Biochemist: What surface does this minibinder cover on the CRISPR-associated endoribonuclease Cas2 from a Planctomycetaceae bacterium?

The target sequence is: MSVWIAAYDIADDKRRSRVASVLLRLGQRIQDSVFVLHLEPEDLPALRLELGAELARDDLFDLYPVDQRGHRSQWRWQRPIDEYNPVIDLD

The starting binder is: SEEEELEKFKETMRFLKELFDEVLGEEDEDGVPLREILAIVFRNFSKDYSPETVAEAKKEAKKVLS

Structure prediction before any mutation:
């Protein structure tokens, strides 16, 4: 099963709505800015391109695999994982 | 209402825990850690609500991780 979690923080209402529309084609919303997606690995490059056309420089968008079978790299829009560490917010 | 949104948040935390347990089993150190995902979801939630609601949401996220 190729299950992914998408999470975003997009300030602009129109960009946020367009991103949500893309994600609704691929899965379902589980929180205001969080989706469960069902993707095959071969679909990821096209998704990245479609999202890149919508996202602005300051938008946050993260895509996380929930799968141990070699799909463990996450994708993050324009930021290394170590520049944004949300785990600190839970301390 | 904030109370309804808090309850949805709690359900989301539990859902994510169950999903990771189902997919990764008891060893979820490989792939994206549940902790990172819960923290991101919590951060997104925390921007819109009162400090009391945010504190309760944080407690639930930490409980799920424990």
């Amino acid at each position: 099963m190729s299950v992914w979690i998408a999470a975003y923080d997009i300030a602009d209402d129109k960009r946020r709505s367009r991103v949500a529309s893309v994600l609704l084609r691929l899965g379902q919303r589980i929180q205001d800015s969080v989706f469960v997606l069902h993707l095959e690995p071969e679909d990821l490059p096209a998704l990245r391109l479609e999202l890149g056309a919508e996202l602005a420089r300051d938008d946050l968008f993260d895509l996380y695999p929930v799968d141990q079978r070699g799909h463990r790299s996450q994708w993050r829009w324009q930021r290394p994982i170590d520049e944004y560490n949300p785990v600190i917010d839970l301390d | 209402s904030e109370e309804e949104e808090l309850e949805k948040f709690k359900e989301t935390m539990r859902f994510l825990k169950e999903l990771f347990d189902e997919v990764l089993g008891e060893e979820d150190e490989d792939g994206v850690p549940l902790r990172e995902i819960l923290a991101i979801v919590f951060r997104n939630f925390s921007k819109d609500y009162s400090p009391e609601t945010v504190a309760e949401a944080k407690k639930e996220a930490k409980k799920v991780l424990s």

Structural biologist: Its three helices cover strands and neighbouring loops that mix hydrophobic and charged side chains. Every structure and outcome here is computed, and none comes from measurement.

Biochemist: What happens with F9L, T12Y, V32F and R35M in the binder?

Structural biologist: F9 grazes target Q31, and T12 hydrogen-bonds to Q31 and the I30 backbone. V32 rests on target Y64 and P65, while R35 pairs with target D91. Predicted affinity falls sharply, and no reliable pose emerges. Losing threonine's hydrogen bonds may contribute, but no mutation is isolated.

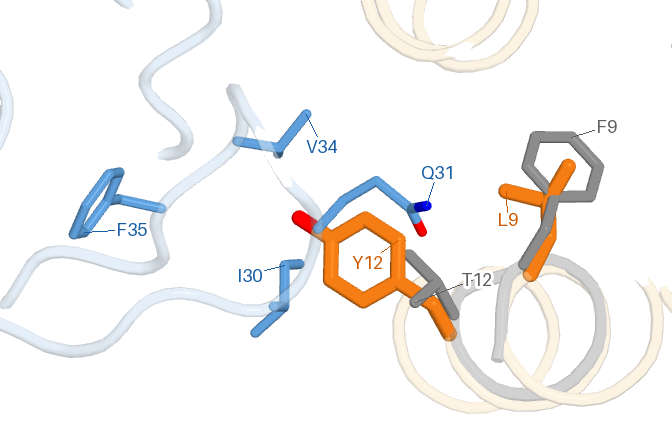
T12Y and F9L are overlaid on the earlier pose near target I30 and Q31, with old side chains gray, new ones orange and target residues blue. In every panel, a dashed line is a polar contact in that particular model; the text goes by what most predictions agree on, which may be fewer bonds.

Biochemist: And F9L alone?

Structural biologist: Replacing the ring that skims target Q31 is predicted to weaken binding. Leucine packs against Q31, but binder R43 loses its hydrogen bond to target Y84, so changes elsewhere may outweigh the local gain. The start remains the working design.

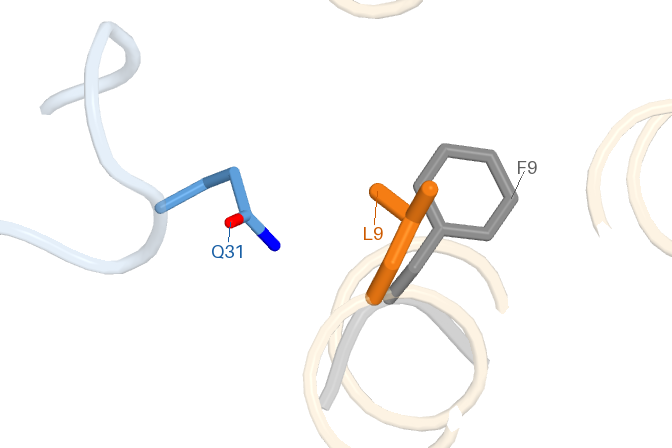
F9L is shown beside target Q31.

Biochemist: What about E5K, A39K, V41I and K47R?

Structural biologist: E5 sits near the like-charged target D32. A39 touches target P86 and L90, V41 meets target V34, and K47 pairs with target D9. Predicted affinity rises, and this becomes the working design. In a shifted pose, K5 forms a salt bridge with D32, K39 brushes target I88, I41 keeps V34, and R47 holds D9 while adding target A11. Turning repulsion into attraction plausibly helps, though the four mutations cannot be separated.

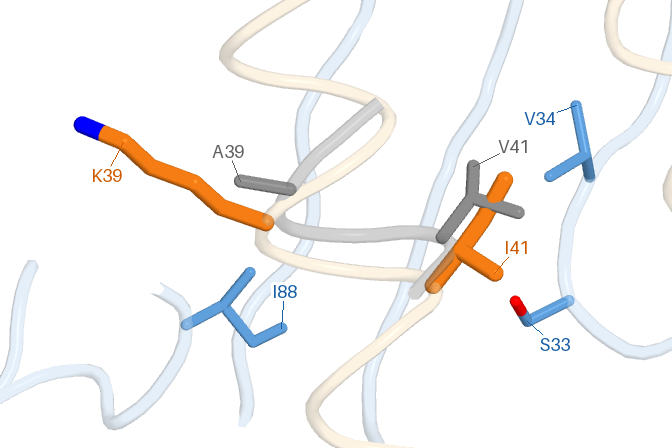
A39K and V41I appear near target V34 and I88, with the old binder overlaid on the new pose.

Biochemist: From there, what do F15I and R47I do?

Structural biologist: F15 lies against target I30 and V36, and R47 against target D9 and A11. This variant is expected to be a much weaker binder. The pose moves and neither isoleucine keeps a stable contact, so lost packing and lost charge could both matter.

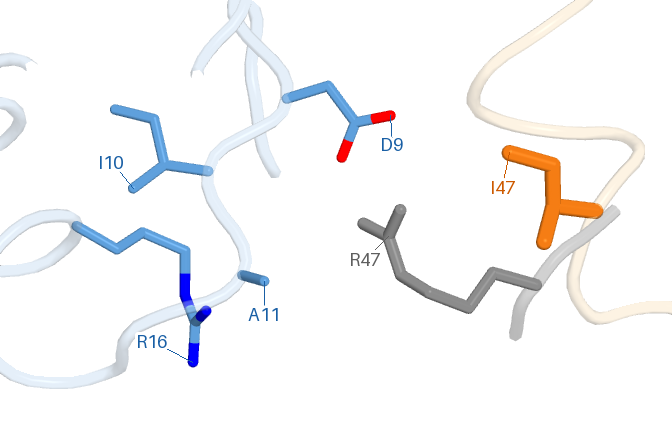
R47I is shown near target D9 and A11.

Biochemist: How does R47Y fare?

Structural biologist: It removes the same salt bridge to target D9, and predicted affinity drops steeply. Tyrosine only grazes D9 as the binder shifts, suggesting that a large polar ring cannot replace the positive charge.

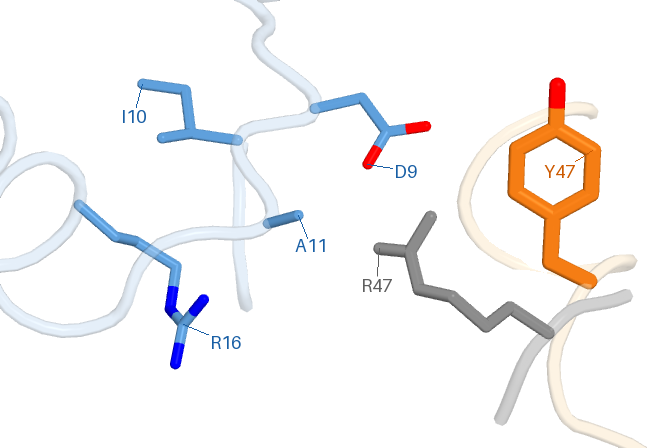
R47Y appears beside target D9 and A11.

Biochemist: What about E36Y with L38F?

Structural biologist: In helix 2, E36 touches target Y64 and pairs with target R76, close to the acidic D62, while L38 meets target L90. The pair is predicted to weaken binding greatly. Y36 packs against target Y64, R76 and P86, and F38 against target I88. The added packing may not repay the lost salt bridge.

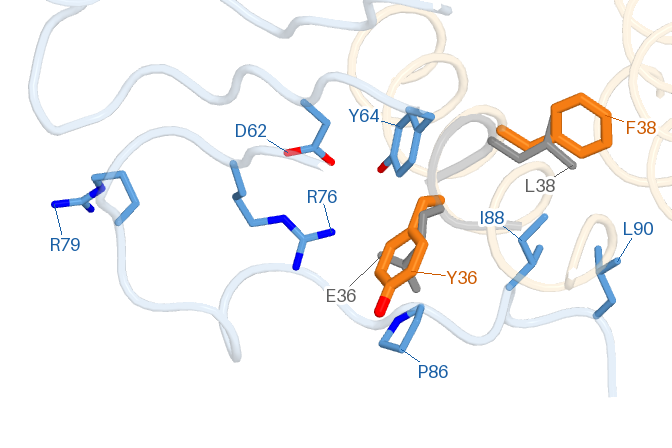
E36Y and L38F are shown among target Y64, R76, I88 and L90.

Biochemist: And L19E, P33Q, S46E and K62Y?

Structural biologist: L19, P33 and K62 touch target V66, Y64 and L90 respectively, and S46 has no lasting partner. Predicted affinity falls a long way. The pose shifts, with Q33 adding target Q74 and I81 and Y62 bonding to the L90 backbone, but E19 hardly reaches V66. A charge facing that hydrophobic patch is one likely cost.

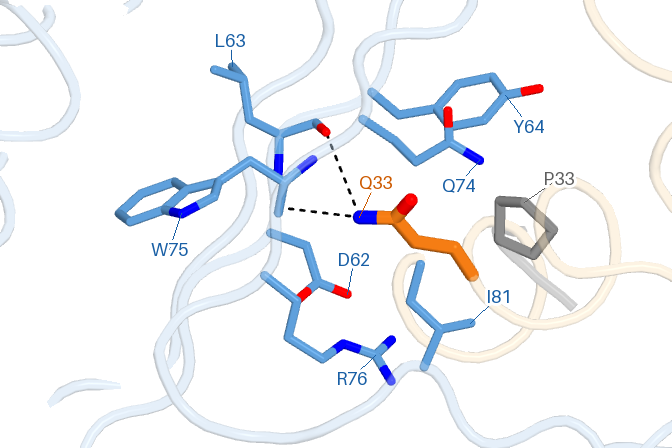
P33Q appears near target Y64, Q74 and I81, with the old binder overlaid on the new pose.

Biochemist: What comes of K8V, L16M, D28E and P33D?

Structural biologist: K8 skims target I30 and Q31, L16 touches target I5 and I30, and P33 meets target Y64. Loop residue D28 has no regular partner. A far weaker binder is expected. The pose changes, M16 retains only I5, and D33 leaves Y64, so thinner hydrophobic packing may be responsible.

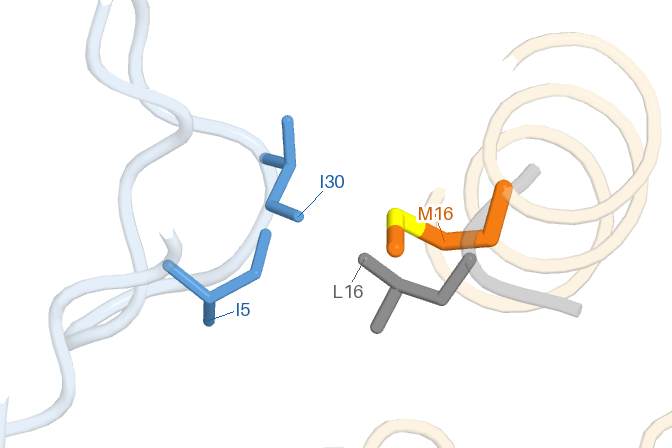
L16M is shown with target I5 and I30.

Biochemist: How about V23H and E29W?

Structural biologist: V23 rests on target V66 and D67, while E29, in the loop, makes no consistent contact. Predicted affinity is essentially unchanged, so the working design stays. Histidine keeps both partners and tryptophan finds none, which probably explains the tolerance.

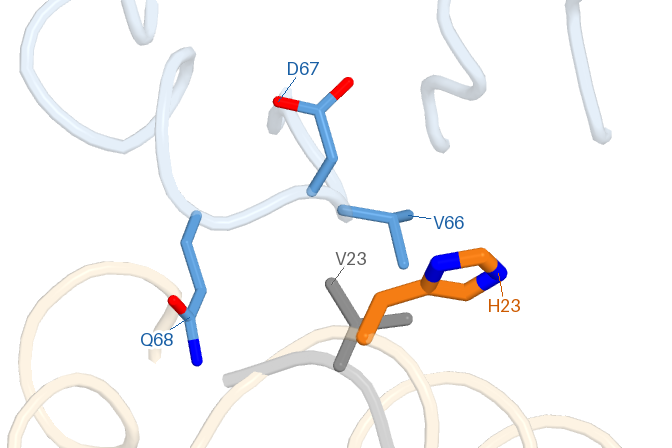
V23H appears beside target V66 and D67.

Biochemist: What does R47V do?

Structural biologist: Without arginine's contacts to target D9 and A11, predicted affinity falls sharply. No dependable pose is found. Isoleucine, tyrosine and valine all lack the charge, which points to the salt bridge as the important feature.

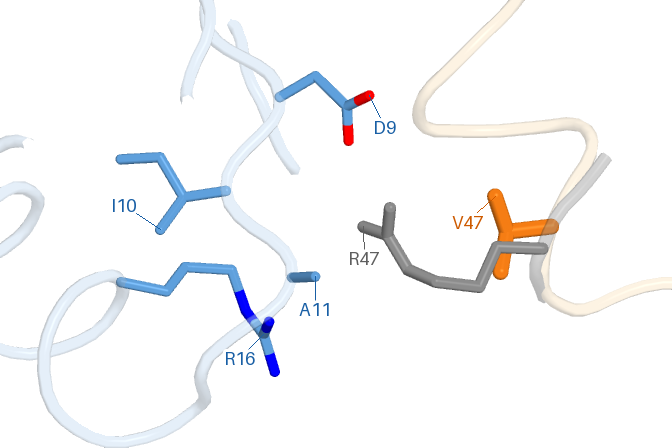
R47V is overlaid on the earlier pose near target D9 and A11.

Biochemist: And F9A?

Structural biologist: F9 still only brushes target Q31. Alanine is predicted to weaken binding substantially. It brushes Q31 too, and although binder I40 loses target D9, the contacts do not explain so large an effect.

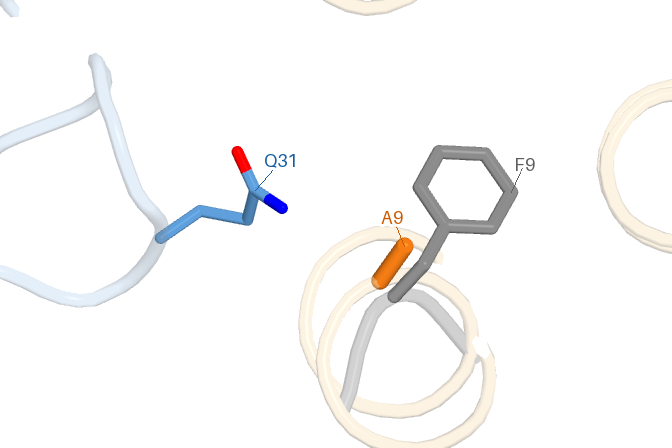
F9A is shown next to target Q31.

Biochemist: What about F9L on the present working design?

Structural biologist: Starting from that same light contact with target Q31, predicted affinity rises, and L9 is carried forward. Leucine packs against Q31, as it does in the starting background, where the outcome is the opposite. Its value apparently depends on the surrounding mutations or the shifted pose.

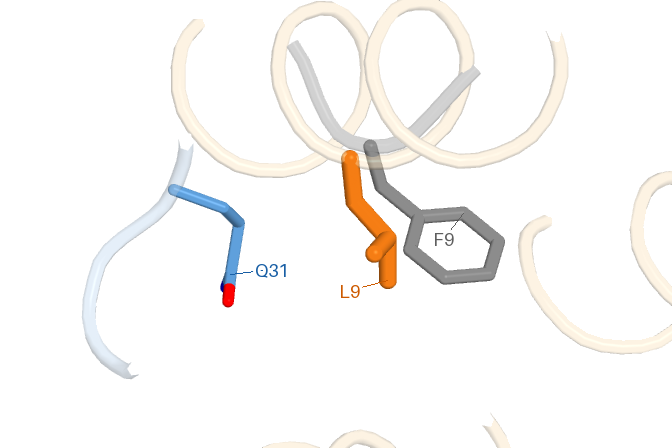
F9L appears with target Q31.

Biochemist: What happens with T12V and P33N?

Structural biologist: T12 hydrogen-bonds to the target I30 backbone, and P33 now just skirts target Y64 and H71. This variant is expected to be a much weaker binder. Valine preserves the packing but has no hydroxyl for that bond, and N33 makes only glancing contacts. Either the missing bond or the loss of proline could be to blame.

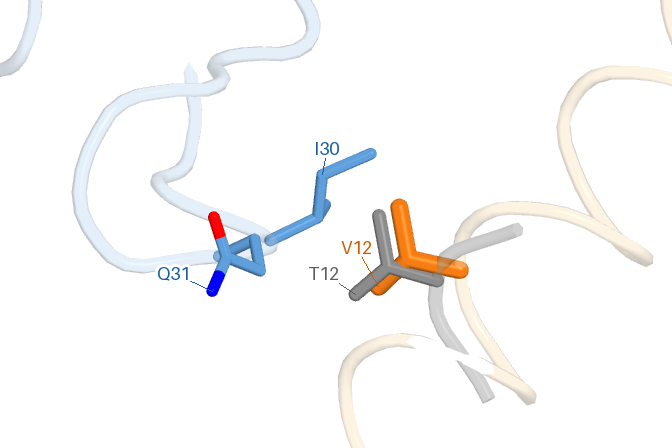
T12V is shown against target I30 and Q31.

Biochemist: And L24M with D48Q?

Structural biologist: L24 touches target Q68, and D48 has no stable partner. Together the mutations are predicted to strengthen binding, and both join the working design. M24 keeps Q68 and Q48 stays unengaged, while binder N44 trades hydrogen bonds for packing against target S33. Removing a negative charge near an acidic surface might help, but the contacts give no clear explanation.

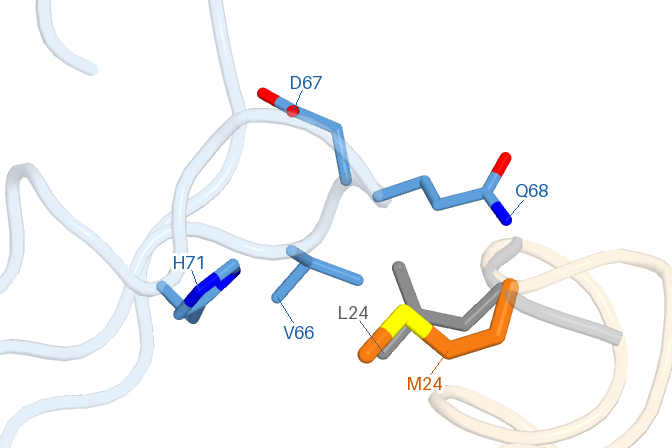
L24M appears near target D67 and Q68.

Biochemist: How do I37L and N44I fare?

Structural biologist: I37 sits on target I5 and Y64, and N44 on target D9 and S33. Predicted affinity falls. L37 keeps its partners and I44 reaches target A7, Y8, D9 and L60, but the binder shifts and K5 loses its salt bridge to target D32. The new packing may come at helix 1's expense.

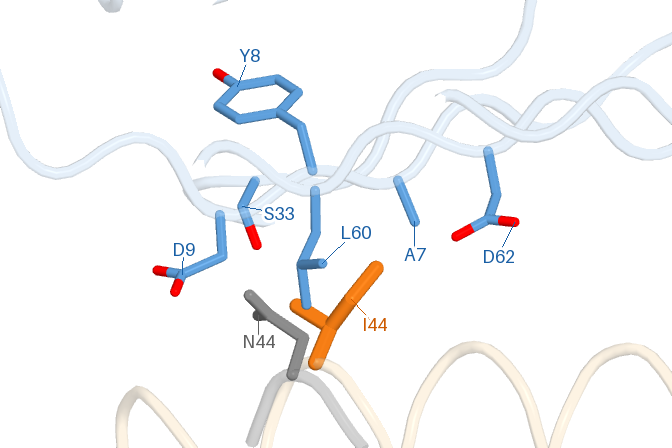
N44I is shown among target A7, Y8, D9 and L60, with the old binder overlaid on the new pose.

Biochemist: What about F42L and A57L?

Structural biologist: F42 lies against target I88 and L90, while A57 in helix 3 has no persistent target contact. The pair is predicted to weaken binding markedly. L42 keeps both partners and L57 gains none, but binder T12 loses its bond to the target I30 backbone. Altered packing within the binder is a possible cause.

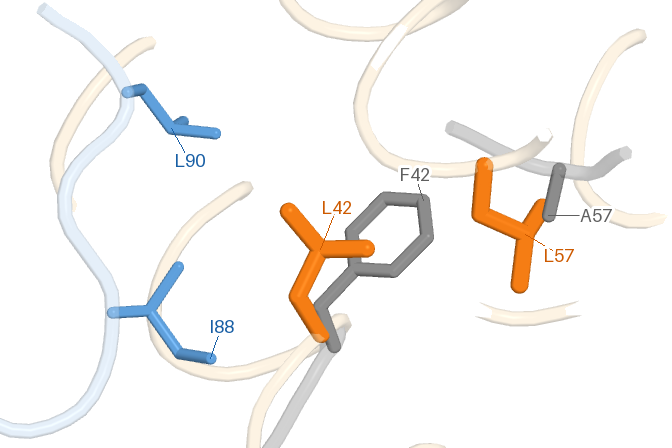
F42L and A57L appear with target I88 and L90.

Biochemist: And P33Y, E36I, I37L and K62H?

Structural biologist: P33, E36 and I37 all touch target Y64, with E36 also bridging to target R76 and I37 reaching target I5. K62 meets target D91. Predicted affinity falls heavily, and the pose is too uncertain to read. Changing several neighbours of Y64 while removing a salt bridge may be too disruptive.

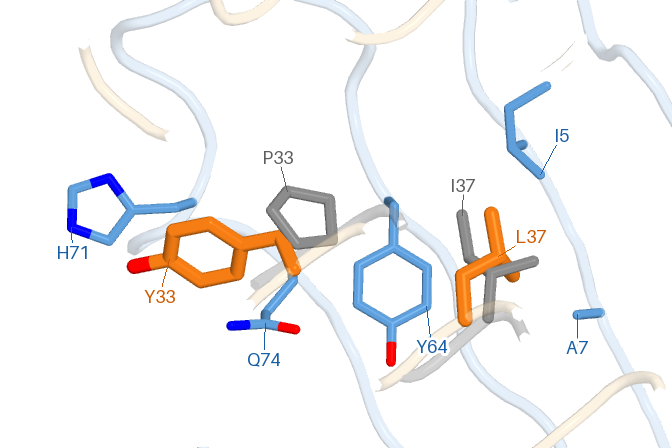
I37L and P33Y are overlaid on the earlier pose near target I5 and Y64.

Biochemist: Which design comes out best?

Structural biologist: The one carrying E5K, F9L, L24M, A39K, V41I, K47R and D48Q. It is expected to be a much stronger binder than the start, and its interface is modelled with confidence.

Its sequence is: SEEEKLEKLKETMRFLKELFDEVMGEEDEDGVPLREILKIIFRNFSRQYSPETVAEAKKEAKKVLS

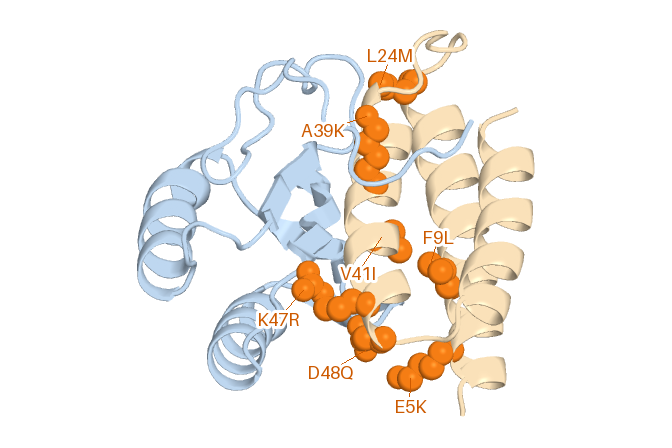
The whole final complex shows the target in pale blue and the binder in pale orange, with side chains that differ from the start as orange spheres.

Biochemist: So what does this target want from a binder?

Structural biologist: The predictions favor a hydrophobic centre, with binder F15, L16, L19, F20, I37 and I41 covering target I5, I30, V34, Y64 and V66, and binder L38 and F42 holding the target's tail around L90. Around it they favor complementary charges: most clearly a positive residue at 47 for target D9, and more tentatively K5 for target D32 and E36 for target R76. Position 12 appears to suit a small hydroxyl-bearing side chain that bonds to the target backbone, and position 9 suits leucine only in the right background.

They argue against neutral replacements at 47 and alanine at 9 and, from combined mutations only, against an acid at 19 or replacing P33. Extra packing looks like a poor trade when it costs a salt bridge.